# Shaping a nanobody against a DUF3168 domain-containing protein

The starting design is a nanobody that lies across a helical surface and a neighbouring strand of its target, a DUF3168 domain-containing protein.

Target sequence: MKIGAAALQKALFEALKNDGELIETLGGERVYDHVPARTPFPYVTLGETMCRDWSTASEEGGEHFLNIQIWARESGRKRVLDIAAKIAMRLDEKPVEIEGHRLVNLMLTEVLARNTDGLGSYLGTMRYRAVTEPA

Starting nanobody: QVQLQESGGGLVQAGGSLRLSCAASGSIAGIKNMTWYRQAPGKQREWVATMFSSGIILYASSVEGRFTLSRDNAKNTVYLQMNSLKPEDTAVYYCNLLRGGVHYWGQGTQVTVSS

Predicted structure:
């Protein structure tokens, strides 16, 4: 099935990891698909992607639902929302290049920020819907 | 080219309200984001709020709950409703529009909140 889930994940990871404003806001290249042990706050992770066939009678395609998670402490809610804005602006501002696929649509559908541990840690969750087609 | 015109600033007492407008002129096809920043004397420019093309709106924590973005697509105008104003909100407010990877800025509108 040529729906591009792995290619989309890789493309999103590279777009965020290499974004200068996001790197500055995070204090380093702290965007992960697999979080290293003892990773300092703040950082961003790409969550699990659910994808399904979005083919028409004449075109193959994929529909993707994905999460981007933001982890922060000290001023955690403010820090989460600031990072979320930077991520959303990057993904809206420039095309996300996907090997072997065309990104038809990438839409931010939800942003949440929650205190997770009562100790000042916050988790931001950004939900996206994407549609891809083979290139 | 896109030109931005802010309006609606002024002098208001603490606890009061103002509504700022940011009107875009010229071609606005492909507008991605419209953002408000503010700059108080002697301080760096501070992000206030952004309306994204998806309709999602994000606010800086310092204004969340007090400020509200809205838009009128027919007029190509974004509004910033500012309630419960504090002296700390005193600044020149700038709107910024992102289109085609390029940021466009207005000239700013002064908001002054007195005690």

Numbering runs sequentially along each chain, without an antibody scheme. Of the binder's three loops, CDR2 makes most of the contact. Its F52 rests on target A85, A88 and M89, I56 on target L108, and L58 on target A84, A85 and V111. Its S53 hydrogen-bonds to target D92, and S54 to the backbone of target L108.

From the binder's framework, W47 meets target A85, S61 meets target K78, and E64 forms a salt bridge with target R77. In CDR3, L98 leans on target E93.

All structures and outcomes here are a model's predictions, plausible but untested by experiment. Each candidate mutates the baseline, the best binder so far.

## N33F/I56V

Problem: What happens with a phenylalanine in CDR1 and a shorter branched side chain in CDR2?

Solution: The candidate ranks lower than the starting design, which remains the baseline. Binder N33 only grazes target M89 and D92, while I56 rests on target L108. The mutant cannot be placed reliably, so no new contacts show which mutation is responsible.

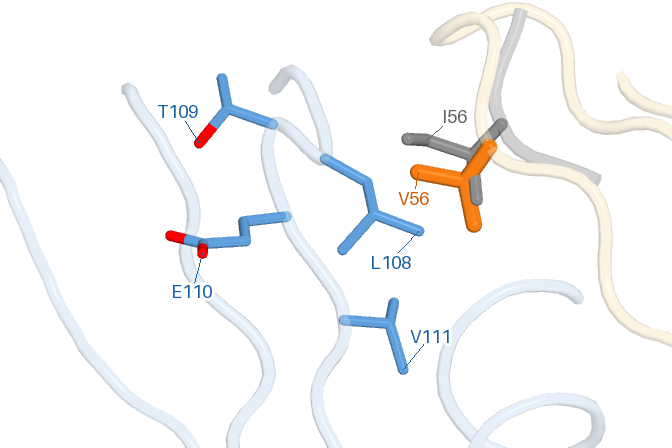
I56V overlaid on the baseline pose, with the old side chain gray, the new one orange, and target L108, T109, E110 and V111 blue. The close-ups each come from a single predicted structure, whose polar contacts are dashed; only those that persist from model to model count as bonds in the text.

## N33Y/L98Y

Problem: How does the design fare with new tyrosines in both CDR1 and CDR3?

Solution: It ranks far higher and becomes the baseline. Where asparagine hardly reached, binder Y33 lies against target M89, D92 and E93 and hydrogen-bonds to E93. Binder Y98 keeps leucine's contact with E93 and adds a hydrogen bond to its backbone. Binder T50 also comes against target M89.

Tyrosine plausibly suits this mixed patch because its ring covers nonpolar atoms while its hydroxyl bonds to polar ones. The mutations arrive together, so neither can claim the gain alone.

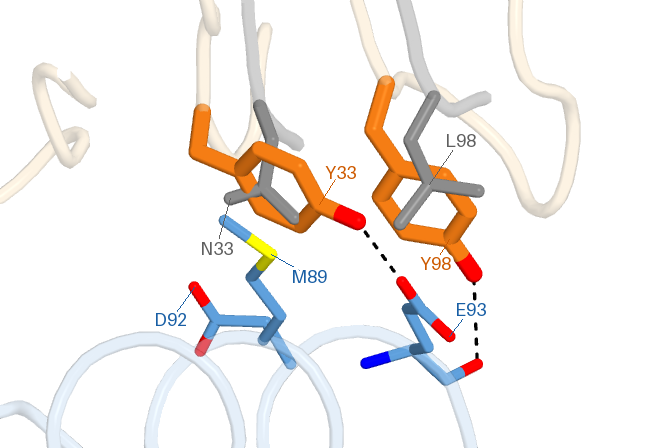
N33Y/L98Y beside target M89, D92 and E93.

## Y33F/T35Y/I56V/L58Q

Problem: Suppose CDR1 loses the hydroxyl at 33 and gains a ring at 35, while CDR2 takes valine and glutamine. What follows?

Solution: This combination ranks far lower, with no dependable pose. Phenylalanine cannot make binder Y33's hydrogen bond to target E93, and glutamine brings a polar amide where L58 meets nonpolar target A84, A85 and V111. Either could matter, as could extra bulk near target M89.

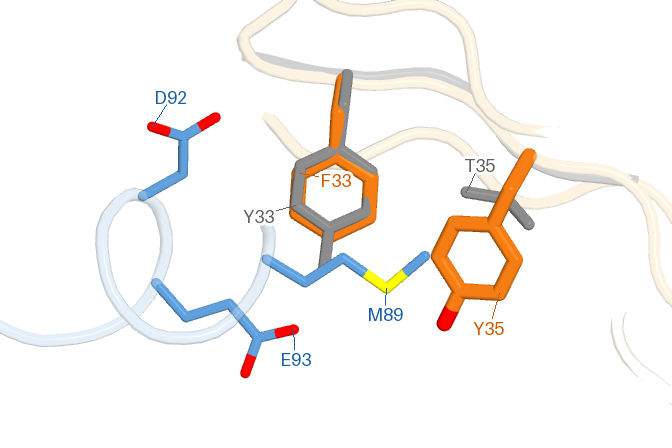
Y33F/T35Y overlaid on the baseline pose, near target M89, D92 and E93.

## Y98R

Problem: What does a positive charge do in place of the CDR3 tyrosine?

Solution: Arginine ranks far lower. Binder R98 forms salt bridges with target D19, E21 and E93, and other contacts appear, including hydrogen bonds from binder S53 to target D92 and from the binder G101 backbone to target E93. However, Y98's bond to the target backbone goes, and binder Y33 loses both its packing and its hydrogen bond with E93.

Arginine appears to disturb the arrangement around E93, and complementary charges do not make up for it.

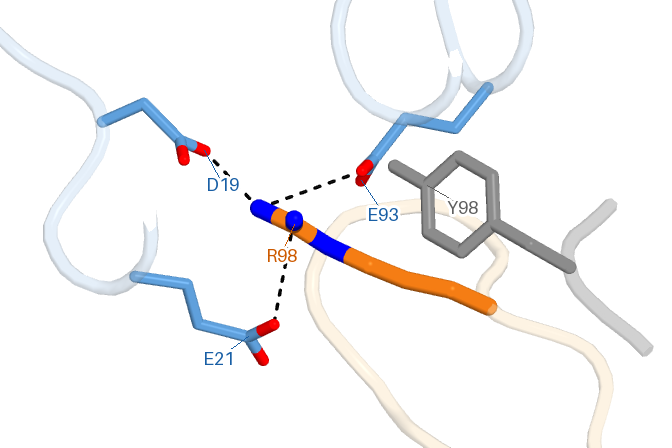
Y98R with target D19, E21 and E93, the baseline binder overlaid on the new pose.

## K32E/F52I/I56A/Y98W

Problem: Where does a candidate land with a reversed charge in CDR1, two smaller CDR2 side chains and tryptophan in CDR3?

Solution: It ranks far below the baseline and cannot be positioned with confidence. The smaller residues may leave gaps where binder F52 covers target A88 and M89 and I56 covers target L108 and T109. Binder E32 would also put an acid near target D92. These possible costs cannot be separated from the loss of binder Y98.

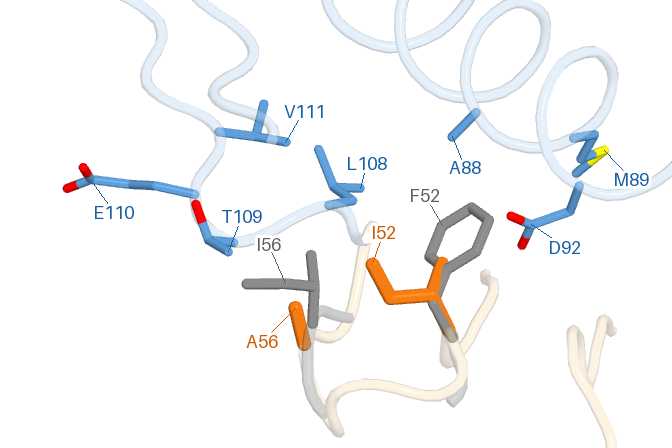
F52I/I56A overlaid on the baseline pose, near target A88, M89, L108 and T109.

## K32D/Y33L/S54D/I56V

Problem: What comes of two aspartates, a leucine and a valine across CDR1 and CDR2?

Solution: The result ranks far lower, and its pose is uncertain. Leucine gives up binder Y33's ring and its hydrogen bond to target E93. One aspartate would sit near acidic target D92. The other replaces binder S54, whose hydroxyl can donate a hydrogen bond to the target L108 backbone as a charged carboxylate cannot. Any of these may contribute.

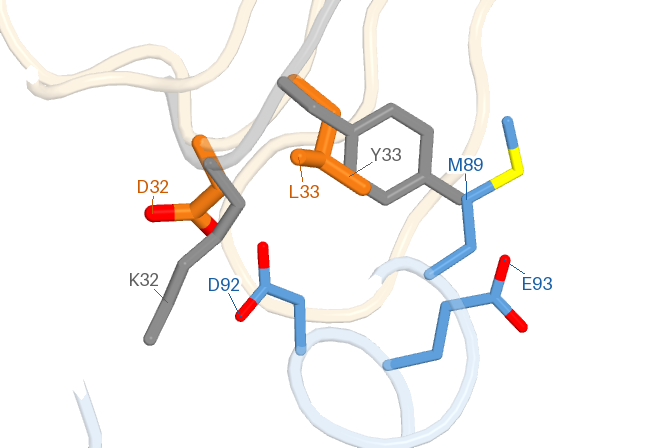
K32D/Y33L overlaid on the baseline pose, beside target M89, D92 and E93.

## K32N/S54V/L58I/Y98N

Problem: How do asparagines in CDR1 and CDR3 combine with beta-branched residues in CDR2?

Solution: Together they rank far lower, and no trustworthy pose emerges. Valine lacks the hydroxyl of binder S54, which bonds to the target strand, and asparagine lacks binder Y98's reach toward target E93. Isoleucine changes the shape facing target A84, A85 and V111. Lost hydrogen bonds are a reasonable but unproven explanation.

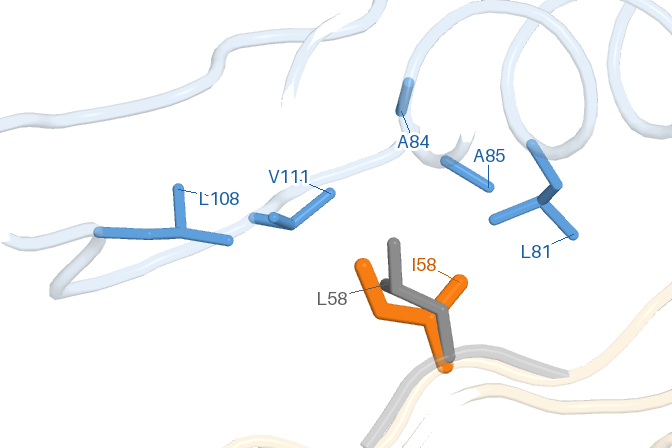
L58I overlaid on the baseline pose, among target L81, A84, A85, L108 and V111.

## K32R/Y33M

Problem: What if CDR1 keeps its positive charge but exchanges its tyrosine for flexible methionine?

Solution: The pair ranks far lower, without a reliable placement. Binder K32 only brushes target D92, whereas Y33 covers target M89, D92 and E93. Losing the ring and hydroxyl seems the likelier cause, though arginine may share the blame.

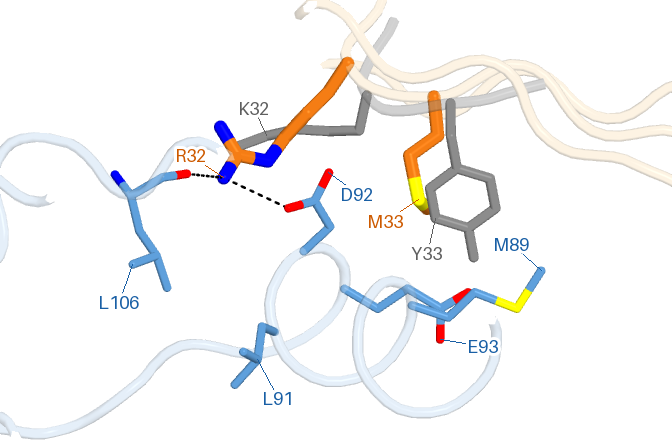
K32R/Y33M with target M89, L91, D92, E93 and L106.

## I56V

Problem: What does removing a single carbon from this CDR2 side chain do on its own?

Solution: The candidate ranks higher, and I56V joins N33Y/L98Y in the baseline. Binder V56 rests on target L108 and T109 just as isoleucine does, so the contacts do not explain the gain. Earlier candidates carrying I56V rank lower, which shows how companion mutations can hide a useful one.

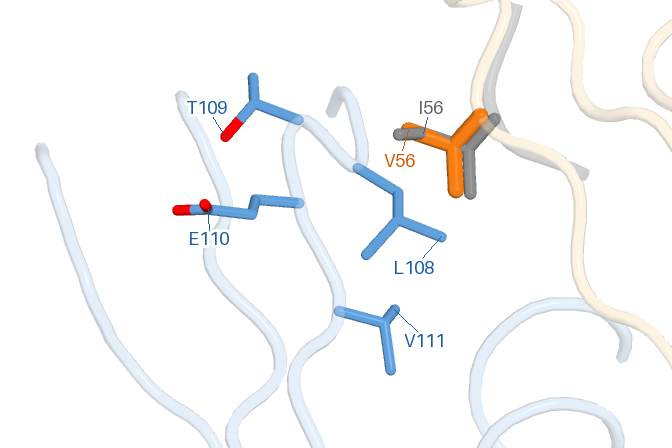
I56V against target L108, T109, E110 and V111.

## F52Y/Y98D

Problem: How does the design respond to an added hydroxyl in CDR2 and an acid in CDR3?

Solution: It ranks far lower, with its pose unresolved. In the baseline, binder F52 sits among nonpolar target A88, M89 and L108, where a hydroxyl might lack a partner. Binder Y98 lies on target E93, which could repel aspartate. Both are inferences that this pair cannot distinguish.

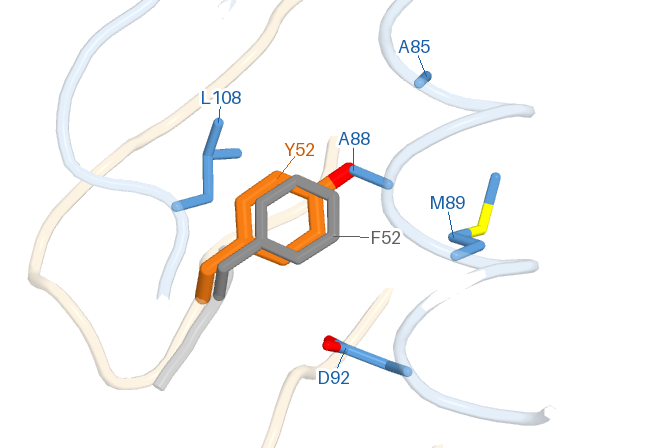
F52Y overlaid on the baseline pose, near target A85, A88, M89, D92 and L108.

## Y33L

Problem: What happens when leucine replaces the CDR1 tyrosine and nothing else changes?

Solution: This single mutation ranks far lower and leaves no convincing pose. Binder Y33 covers target M89 and D92 and hydrogen-bonds to E93. Leucine is hydrophobic but has neither a flat ring nor a hydroxyl, so hydrophobicity alone appears insufficient here.

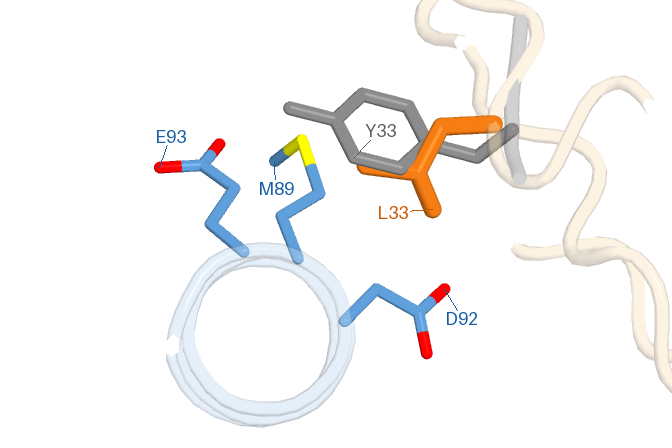
Y33L overlaid on the baseline pose, beside target M89, D92 and E93.

## S54W

Problem: What follows when a small CDR2 serine becomes the largest side chain?

Solution: Tryptophan ranks far lower, and the binder sits differently. Binder S54 touches target M107 and bonds to the L108 backbone. Its replacement bonds to the backbone of target L81 and lies against L81, A84, A85, L108 and V111. The ring probably cannot fit the original arrangement, and its new contacts do not compensate.

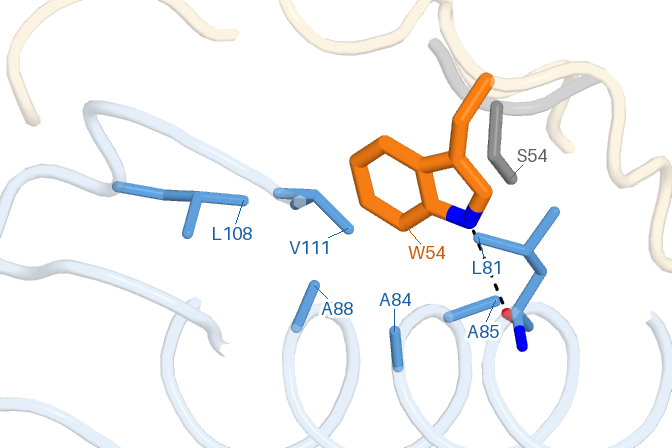
S54W among target L81, A84, A85, L108 and V111, the baseline binder overlaid on the new pose.

## S54N

Problem: And if that serine becomes asparagine, still polar and only modestly larger?

Solution: This candidate also ranks far lower. Binder N54 keeps both the contact with target M107 and the bond to the L108 backbone, while binder L58 loses touch with target A84. That small difference hardly explains so large a drop, but both single mutations at 54 suggest little tolerance for extra size.

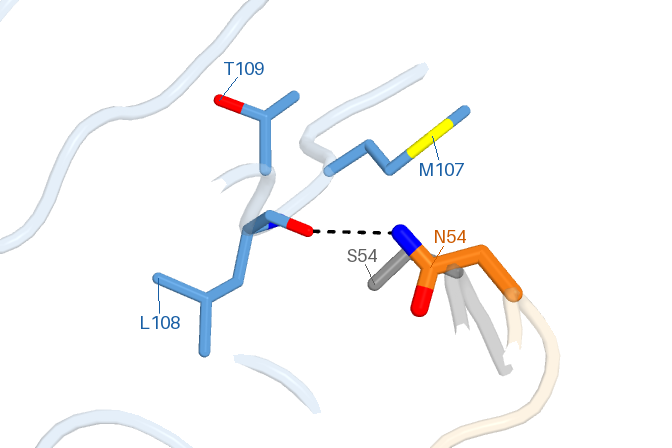
S54N beside target M107, L108 and T109.

## Y33R/F52V/S54N/Y59W

Problem: Where does S54N lead alongside arginine in CDR1 and valine and tryptophan in CDR2?

Solution: The set ranks far lower and has no reliable pose. It removes the rings of binder Y33 and F52, both of which cover target M89, and enlarges binder Y59, which only skims target L81. Since S54N is costly alone, the other mutations' effects remain uncertain.

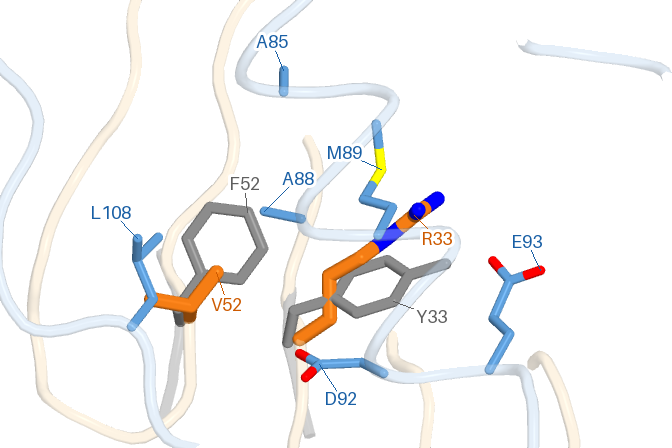
Y33R/F52V overlaid on the baseline pose, near target A88, M89, D92, E93 and L108.

## Y33F/T35E/T50I/F52I

Problem: What is the effect of phenylalanine and glutamate in CDR1 with two isoleucines in CDR2?

Solution: The design ranks far below the baseline, its placement uncertain. Binder position 33 loses the hydroxyl that bonds to target E93, and position 52 loses its ring against target A88, M89 and L108. Binder T35 and T50 scarcely reach M89, and larger residues might crowd it. No single cause is isolated.

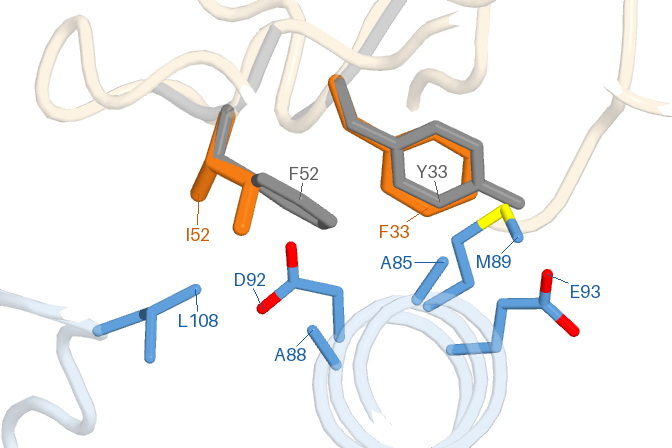
Y33F/F52I overlaid on the baseline pose, near target A88, M89, D92, E93 and L108.

## Y98L/H103N

Problem: What if CDR3 regains its original leucine and trades histidine for asparagine?

Solution: The candidate ranks far lower, and the model cannot settle its pose. In the baseline, binder Y98 lies against target E93 while binder H103 hydrogen-bonds to it. Replacing both with shorter side chains plausibly takes CDR3 out of reach of that glutamate.

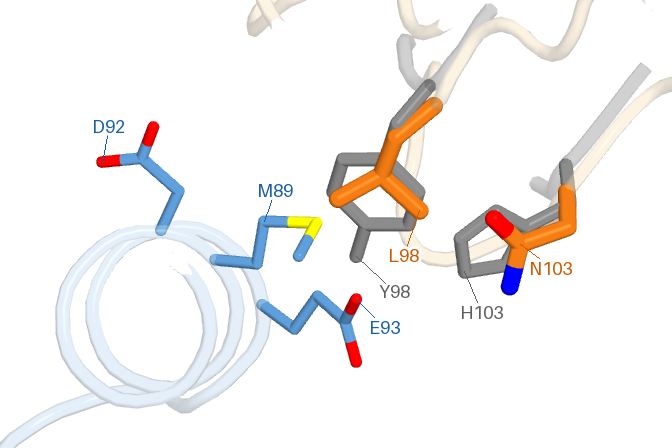
Y98L/H103N overlaid on the baseline pose, beside target M89, D92 and E93.

## F52L/L58W

Problem: How does CDR2 fare when it loses a ring at 52 and gains a larger one at 58?

Solution: The exchange ranks far lower, with the binder in a different pose. In the baseline, these positions cover target A84, A85, A88, M89, L108 and V111. Now binder L52 meets target W54, and binder W58 meets target R52 and W54. The move suggests that the original nonpolar patch selects for shape as well as hydrophobicity.

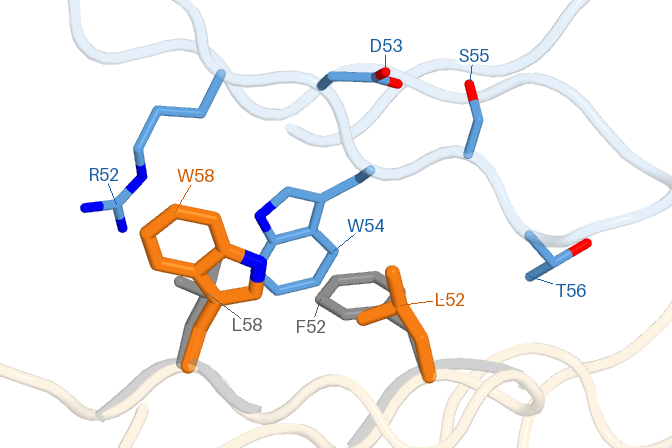
F52L/L58W near target R52, D53 and W54, the baseline binder overlaid on the new pose.

## I31A/M34A/L58V/R99L

Problem: What results from two alanines in CDR1, valine in CDR2 and the removal of a CDR3 charge?

Solution: This candidate ranks higher and becomes the baseline. Binder V58 keeps leucine's contact with target V111 and exchanges target A84 and A85 for L81, still a nonpolar partner. Binder positions 31, 34 and 99 make no consistent target contact before or after. They might influence loop shape, so the gain cannot be assigned to L58V alone.

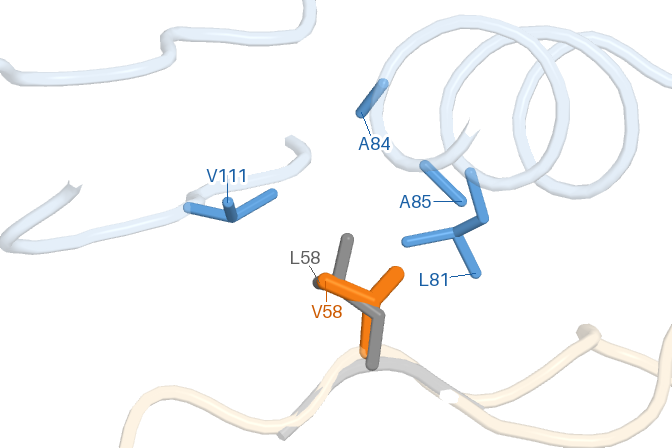
L58V among target L81, A84, A85 and V111.

## What the target wants from a binder

The best design carries I31A/N33Y/M34A/I56V/L58V/L98Y/R99L. It ranks far higher than the start, and its interface is predicted with confidence.

Final nanobody: QVQLQESGGGLVQAGGSLRLSCAASGSIAGAKYATWYRQAPGKQREWVATMFSSGVIVYASSVEGRFTLSRDNAKNTVYLQMNSLKPEDTAVYYCNLYLGGVHYWGQGTQVTVSS

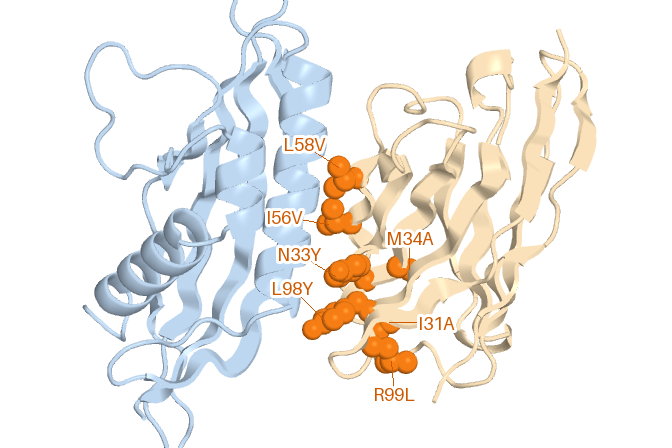
The final complex, with the target pale blue, the binder pale orange and side chains that differ from the start as orange spheres.

Around target M89, D92 and E93, the predictions favor aromatic side chains that can also hydrogen-bond. Binder Y33 covers M89 and D92 and bonds to E93, supported by Y98 and H103 at E93 and by K32 at D92. Single mutations argue against leucine at 33 and arginine at 98, despite the latter's salt bridges.

Across the nonpolar surface between helix and strand, they favor binder F52 on target A88, M89 and L108, valine at 56 on target L108 and T109, and a compact hydrophobic residue at 58 near target L81 and V111. The evidence for 52 and 58 comes only from combined mutations. At binder position 54, they favor a small serine bonded to the target L108 backbone. The binder's framework completes the interface, with W47 on target L81, D82 and A85, S61 on target K78, and E64 paired with target R77, though no candidate tests these.

The predictions therefore favor keeping the rings at binder positions 33, 52 and 98 and avoiding extra bulk at 54. More tentatively, they disfavor new acids near target D92 and E93, and polar or very large side chains at binder position 58.